# Helical recognition of a mixed polar and nonpolar site on an EVE domain

A protein surface that mixes nonpolar side chains with hydrogen-bonding groups poses a double problem: a binder must cover the former while replacing the water it strips from the latter. Here that surface belonged to a bacterial EVE domain-containing protein, and its partner was a helical minibinder of 90 residues. Every structure and binding outcome described here was predicted by computer, and none was measured.

Target sequence: MAYWLVKSEPSAWSWQQQVAKGAKGEAWTGVRNFTARQNLVAMKKGDQAFFYHSNEGKEIVGIAEIIREAYPDPTDKTGRFVCVDIKADKPLKTPVTIAAVKADKRLADMALVKYSRLSVQPVTPAEWKMVCKMGGL

Starting binder: QELERVQRQIRLIRQVIRLRRQRPSPDVPPSDEELDAAIDAAARLSLQVGMEADEMVEAGAEGDPLYQSLRATYDELYEAEQELRRLRAQ

Predicted starting complex, target first:
Amino acid sequence: MAYWLVKSEPSAWSWQQQVAKGAKGEAWTGVRNFTARQNLVAMKKGDQAFFYHSNEGKEIVGIAEIIREAYPDPTDKTGRFVCVDIKADKPLKTPVTIAAVKADKRLADMALVKYSRLSVQPVTPAEWKMVCKMGGL
Amino acid sequence: QELERVQRQIRLIRQVIRLRRQRPSPDVPPSDEELDAAIDAAARLSLQVGMEADEMVEAGAEGDPLYQSLRATYDELYEAEQELRRLRAQ
Repeated sequence: MAYWLVKSEPSAWSWQQQVAKGAKGEAWTGVRNFTARQNLVAMKKGDQAFFYHSNEGKEIVGIAEIIREAYPDPTDKTGRFVCVDIKADKPLKTPVTIAAVKADKRLADMALVKYSRLSVQPVTPAEWKMVCKMGGL
Repeated sequence: QELERVQRQIRLIRQVIRLRRQRPSPDVPPSDEELDAAIDAAARLSLQVGMEADEMVEAGAEGDPLYQSLRATYDELYEAEQELRRLRAQ
């Protein structure tokens, strides 16, 4: 099992909207960065991802599950990019802000800290465990 | 210098792969913990190299030979990571 983080602007697609999709989930479309694309290609069904609200939120709010592995992104006319399907699994009891993550030295190498422009990123098992604990899980 | 350092790390990671594949082996094979460390290193380095290549794309510098070197290095790291994960799952 691998762990990930996906970023969404809440004004465009919020955690609450993701929850409302239920078990059917939603296609995670619109990824146009090569490195983020390759991270999507590496995802397996059953992998888990932190759902991060970017911009105004700047916090991890929930855990999603990958329910469909990478396939051509229907919003991409070039055929070069892919999407996955995700569903909401559970909220964090306490959102974990980017400020809290940056304040913890054990998370200094986390991609969320190092690569602010990367919308789909890996999370190590150690990082996953620490952030889940910070979020009350 | 940074690319050369990453290439040295790739050689070390490839050695972990080679030693884990040996059967039977007169040497102690790499442990699961050593595989996990190699996976983490490959993943971290591929992310670093990939983001550098992506920055060159955003700057319109895809024609620069450095871009080709970064992309090739990314592919090597990605392939090594996938092989390490396959070996780890056995």

In the starting model, binder helix 2 placed Leu47 and Met51 against target Tyr115 and Leu118, with polar contacts alongside, while helix 3 lay against target Phe34 and Gln38. Each variant was made from the incumbent, the best binder so far, and compared with it. Changes were carried forward only when a variant became the incumbent.

## Side chains along helices 2 and 3

The variant p.Glu58Arg + p.Arg71Trp gave a predicted loss. Binder Glu58 had formed a salt bridge with target Arg117, and binder Arg71 had rested on target Phe34. The variant could not be placed reliably. Repulsion between arginines was a plausible cause, as was the bulk of tryptophan.

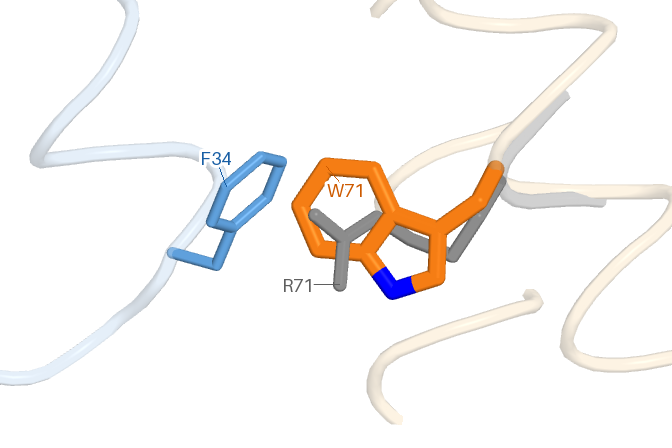
The change p.Arg71Trp overlaid on the earlier pose, with the old side chain gray, the new one orange and target Phe34 blue. Dashes in these pictures mark polar contacts in a single prediction; a bond that most other predictions lack is treated as absent in the text.

With p.Met51Glu + p.Tyr78Gln, the modelled interface deteriorated and its geometry became uncertain. Binder Met51 had nestled among target Thr35, Tyr115 and Leu118, whereas binder Tyr78 had only grazed the surface. Burying a carboxylate in methionine's largely nonpolar surroundings was probably costly.

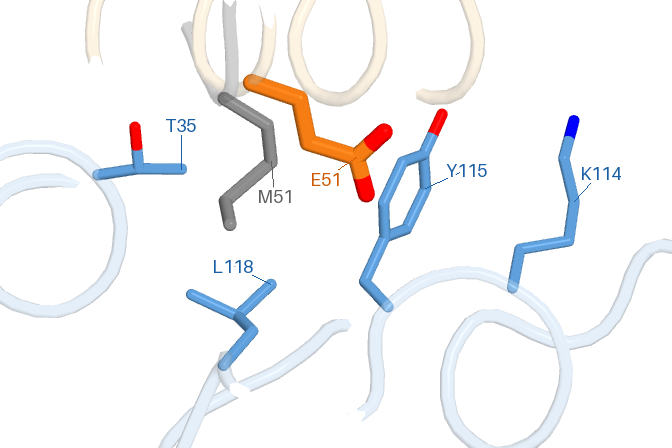
The change p.Met51Glu on the earlier pose, beside target Thr35, Tyr115 and Leu118.

The pair p.Tyr74His + p.Tyr78Phe brought a predicted gain and became the incumbent. Binder Tyr74 had touched target Phe34 and Gln38; histidine touched Thr35 and Gln38. Binder Phe78 settled against target Gln38, Val41 and Ala42, which tyrosine had merely brushed. Removing the hydroxyl may have let the ring sit closer, although neither change was tested alone.

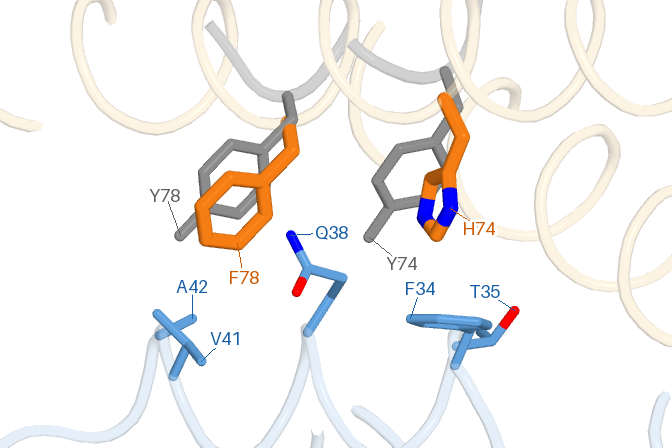
The changes p.Tyr74His + p.Tyr78Phe with target Phe34, Thr35, Gln38, Val41 and Ala42.

## Helix 2 and its surroundings

A variant carrying p.Val6Ile + p.Ala43Leu suffered a large predicted loss. Neither original residue had kept steady contact with the target, so the contacts did not explain why no dependable pose emerged.

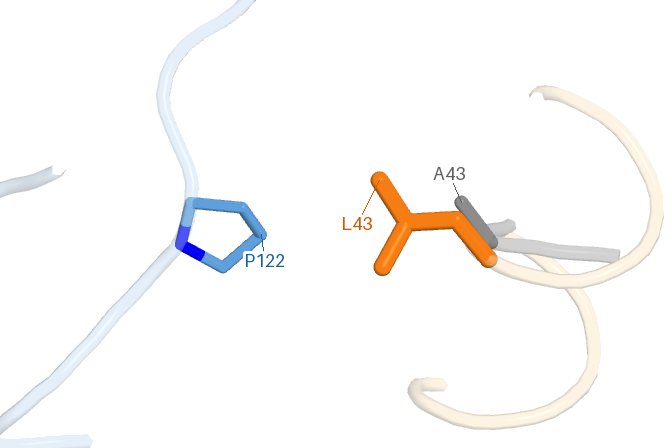
The change p.Ala43Leu on the earlier pose, near target Pro122.

Under p.Leu47Asp + p.Gly50Lys + p.Phe78Val, the modelled interface deteriorated sharply, leaving no credible arrangement. Binder Leu47 had covered target Tyr115 and Pro122, and the backbone of binder Gly50 had hydrogen-bonded to target Thr35. Charge on a nonpolar patch, crowding where glycine allowed close approach, and removal of the binder's Phe78 ring could each have contributed.

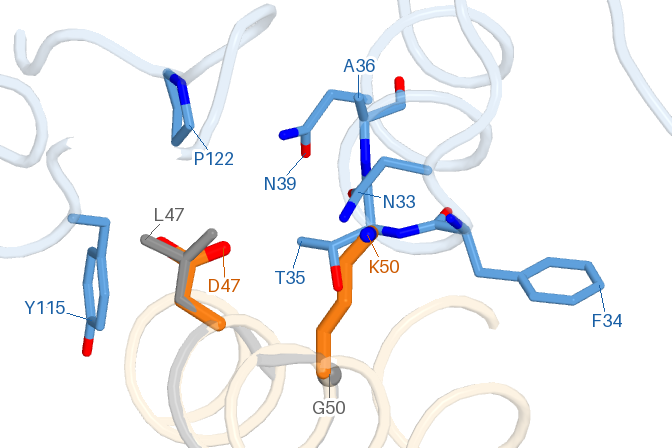
The changes p.Leu47Asp + p.Gly50Lys on the earlier pose, near target Thr35, Tyr115 and Pro122.

For p.Asp40Pro + p.Ala43Leu, the predicted loss was large. Neither position engaged the target steadily before or afterwards, leaving the result unexplained by contacts.

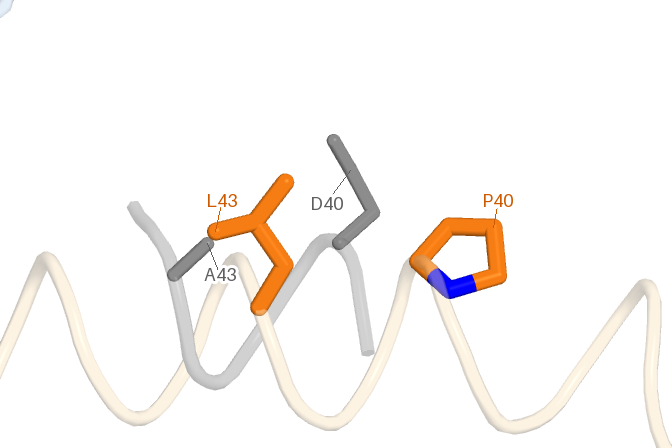
The changes p.Asp40Pro + p.Ala43Leu, with the old binder overlaid on the new pose.

Combining p.Asp54Gln + p.Phe78Leu caused a large predicted loss, with no trustworthy placement. Binder Asp54 had hydrogen-bonded to target Asn33 and Thr35, including the latter's backbone, an arrangement that longer, neutral glutamine might not reproduce. Leucine may also have covered target Gln38, Val41 and Ala42 less well than a flat ring.

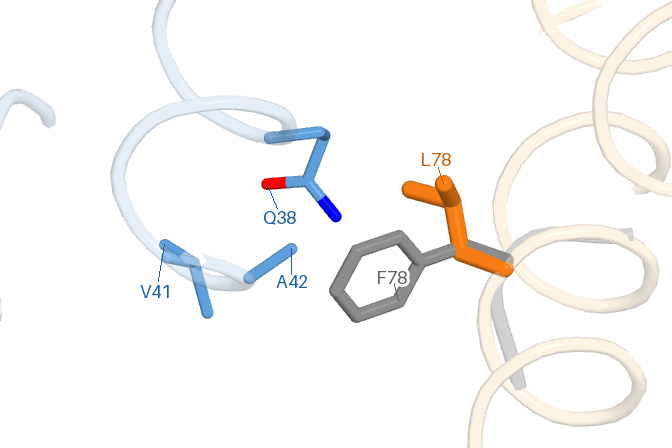
The change p.Phe78Leu on the earlier pose, facing target Gln38, Val41 and Ala42.

After p.Leu47Trp + p.Gly50His, the modelled interface deteriorated greatly, and the binder's position was unresolved. Both changes added bulk where the chains already met, at target Tyr115 and Pro122 for leucine and Thr35 for glycine, which suggested crowding.

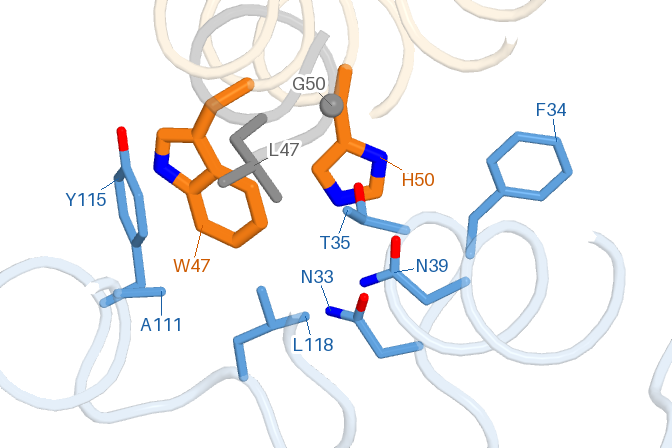
The changes p.Leu47Trp + p.Gly50His near target Thr35, Asn39, Tyr115 and Leu118.

With p.Asp40Pro + p.Ala43Leu + p.Leu66Arg, the modelled interface improved, and all three changes entered the incumbent. Binder Leu43 now reached target Pro122, where alanine had made no lasting contact. Only p.Leu66Arg distinguished this variant from the earlier, much poorer pair, so it made the difference in that background. Yet binder position 66, like 40, had no steady target contact before or after, and its effect was presumably indirect.

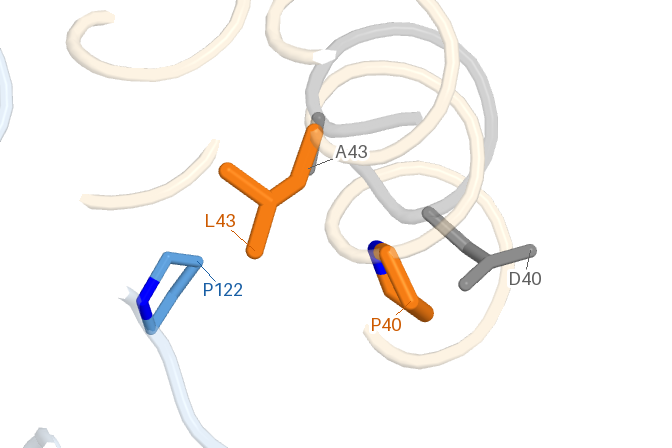
The changes p.Ala43Leu + p.Asp40Pro with target Pro122.

## The surfaces around target Phe34 and Tyr115

The changes p.Arg71Tyr + p.His74Asn produced a large predicted loss. In the incumbent, binder Arg71 had lain against target Phe34, and binder His74 against target Phe34, Thr35 and Gln38. No reliable complex emerged. Arginine can pair its positive charge with an aromatic face, an attraction that may have been forfeited here.

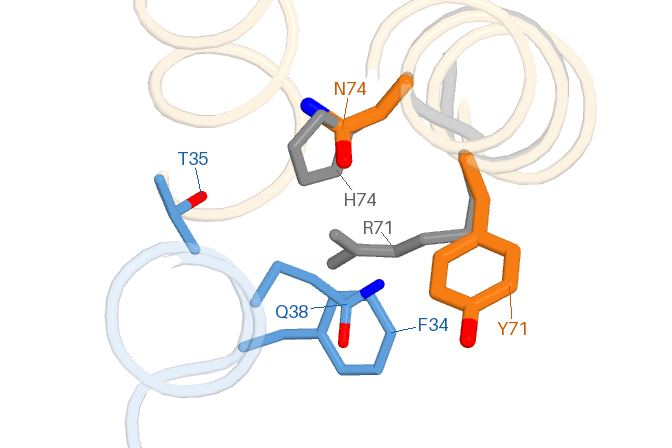
The changes p.Arg71Tyr + p.His74Asn on the earlier pose, with target Phe34, Thr35 and Gln38.

Introducing p.Leu43Phe + p.Gly50Ser + p.Arg71His made the modelled interface deteriorate markedly. The original residues had met target Pro122, Thr35 and Phe34, respectively, but their replacements could not be located with confidence. Even serine may have been too large for the glycine site, though the other changes clouded that inference.

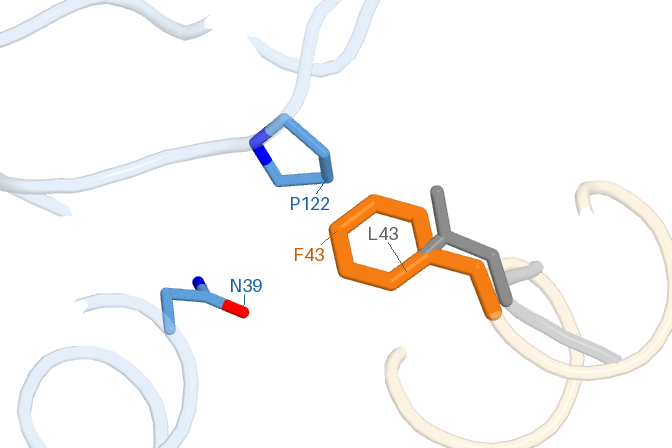
The change p.Leu43Phe on the earlier pose, near target Asn39 and Pro122.

The variant p.Glu2Asp + p.Leu47Pro incurred a large predicted loss. Proline kept leucine's contact with target Tyr115 but not Pro122, the binder shifted, and its Phe78 parted from target Gln38. Binder position 2 made no steady contact in either form, so distortion of helix 2 by proline, which lacks an amide hydrogen, seemed the likelier cause.

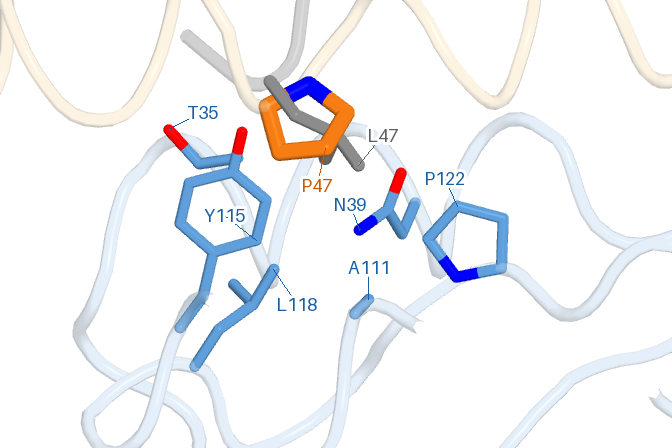
The change p.Leu47Pro near target Tyr115, Leu118 and Pro122.

With p.Met51Ser + p.Arg71Ile came a large predicted loss and an indeterminate pose. Serine was probably too short to span target Thr35, Tyr115 and Leu118 as methionine had, while isoleucine lacked the reach and charge that arginine had presented to target Phe34.

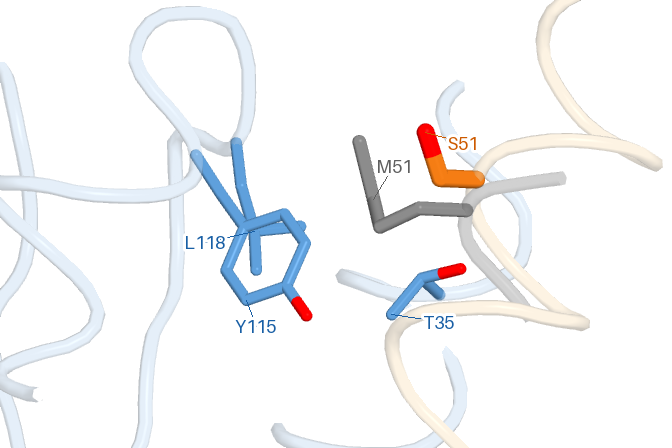
The change p.Met51Ser with target Thr35, Tyr115 and Leu118.

## From target Arg117 to Ala42 and Pro122

Following p.Glu55Ile + p.Glu58Asp + p.Gln82Asp, the modelled interface deteriorated severely, and no convincing pose remained. Both binder glutamates had formed salt bridges with target Arg117, whereas binder Gln82 had only skimmed target Ala42. Removing one acid and shortening the other plausibly undermined the charge pairing.

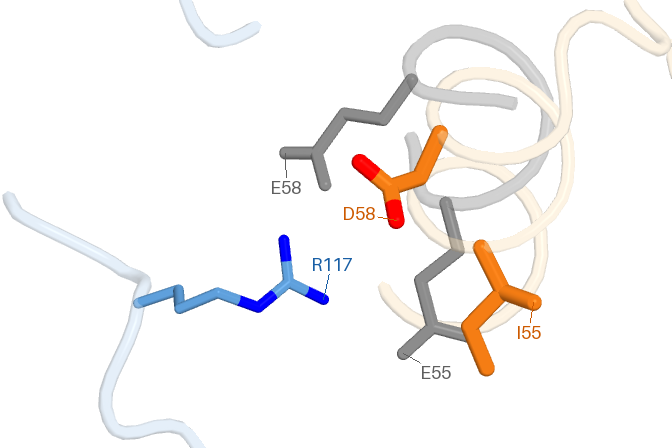
The changes p.Glu55Ile + p.Glu58Asp on the earlier pose, beside target Arg117.

The combination p.Leu47Tyr + p.Arg71Tyr + p.Phe78Tyr led to a large predicted loss, with placement again uncertain. Tyrosine may have overfilled leucine's space at target Tyr115 and Pro122. The variant also removed the positive charge beside target Phe34 and restored the side chain that had earlier sat loosely by target Val41 and Ala42.

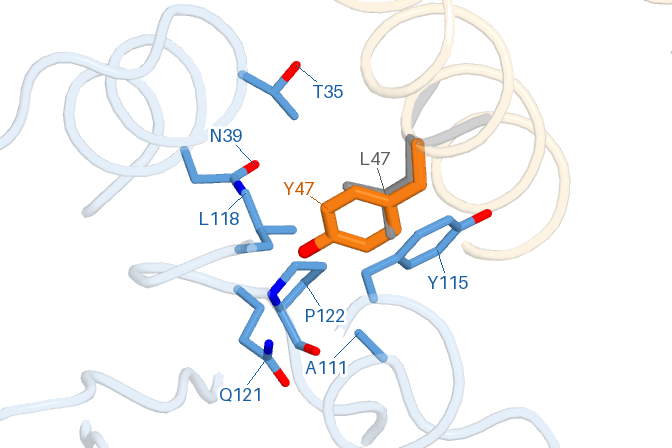
The change p.Leu47Tyr on the earlier pose, near target Tyr115, Leu118 and Pro122.

For p.Met51Ser + p.Phe78Arg, the outcome was a predicted loss. Of methionine's target partners, serine retained only Tyr115. Arginine exchanged phenylalanine's close fit for glancing contacts with target Trp4, Asn39 and Ala42. Binder Asp75 acquired a hydrogen bond to target Gln38, but binder Asp54 lost its bond to the backbone of target Thr35. The new polar contact apparently did not compensate.

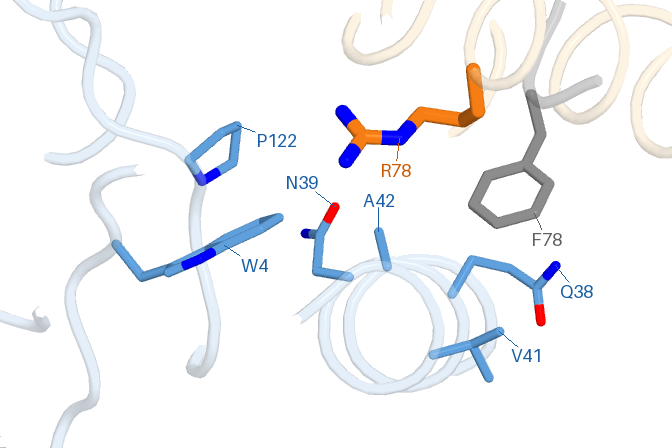
The change p.Phe78Arg near target Trp4, Gln38, Asn39 and Ala42.

The pair p.Val6Ile + p.Val49Pro improved the modelled interface and joined the incumbent. Neither position touched the target steadily in either design. Elsewhere, however, binder Pro40 now met target Thr124 and Pro125, and binder Leu43 reached target Trp4. Proline may have bent helix 2 usefully without removing a contact side chain, though its effect was not separated from that of isoleucine.

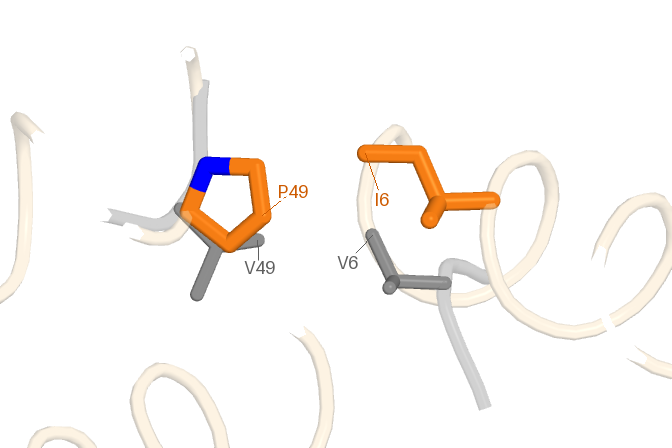
The changes p.Val6Ile + p.Val49Pro, with no target residue close enough to draw.

With p.Leu43Ala + p.His74Gln + p.Phe78Arg, the modelled interface deteriorated substantially. Alanine kept target Pro122 but lost Trp4. Glutamine traded contact with target Gln38 for a hydrogen bond to Thr35, and arginine left target Gln38, Val41 and Ala42 to lie against and hydrogen-bond with Asn39. Binder Arg44 gained a bond to the backbone of target Pro122, while the backbone of binder Met51 lost one to target Thr35. Added hydrogen bonds again seemed a poor substitute for nonpolar coverage.

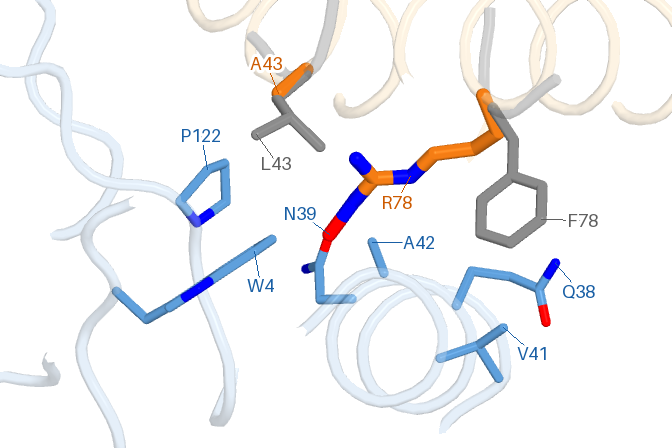
The changes p.Phe78Arg + p.Leu43Ala near target Trp4, Asn39, Ala42 and Pro122.

## The interface as a whole

The best design carried p.Val6Ile + p.Asp40Pro + p.Ala43Leu + p.Val49Pro + p.Leu66Arg + p.Tyr74His + p.Tyr78Phe. Its interface was modelled with confidence and represented a large predicted gain over the start.

Final binder: QELERIQRQIRLIRQVIRLRRQRPSPDVPPSDEELDAAIPAALRLSLQPGMEADEMVEAGAEGDPRYQSLRATHDELFEAEQELRRLRAQ

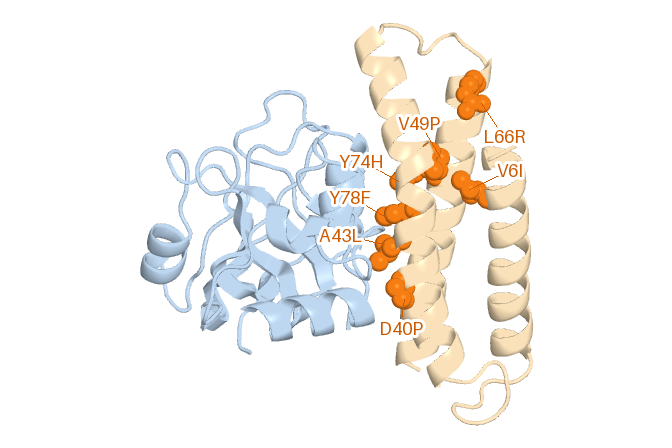
The final complex, with the target pale blue, the binder pale orange and side chains differing from the start as orange spheres.

The predictions favored a closely sized nonpolar face: binder Leu43 against target Trp4 and Pro122, binder Leu47 and Met51 over target Tyr115 and Leu118, and binder Phe78 across target Gln38, Val41 and Ala42. Alongside, they favored binder Gly50 and Asp54 for hydrogen bonding around target Thr35, binder Glu58 opposite target Arg117, and binder Arg71 and His74 at target Phe34 and Gln38, respectively. Binder Pro40 extended the footprint, while its Arg66, and perhaps Pro49, appeared to help indirectly. Salt bridges from binder Arg44 to target Glu127 and from binder Arg85 to target Asp47 were present but never probed.

Because changes came in groups, these individual preferences remained inferences. On the binder, the predictions argued against enlarging Gly50, putting charge, aromatic bulk or proline at position 47, making positions 51 or 78 polar, replacing Arg71, and disturbing the acids that faced target Thr35 and Arg117.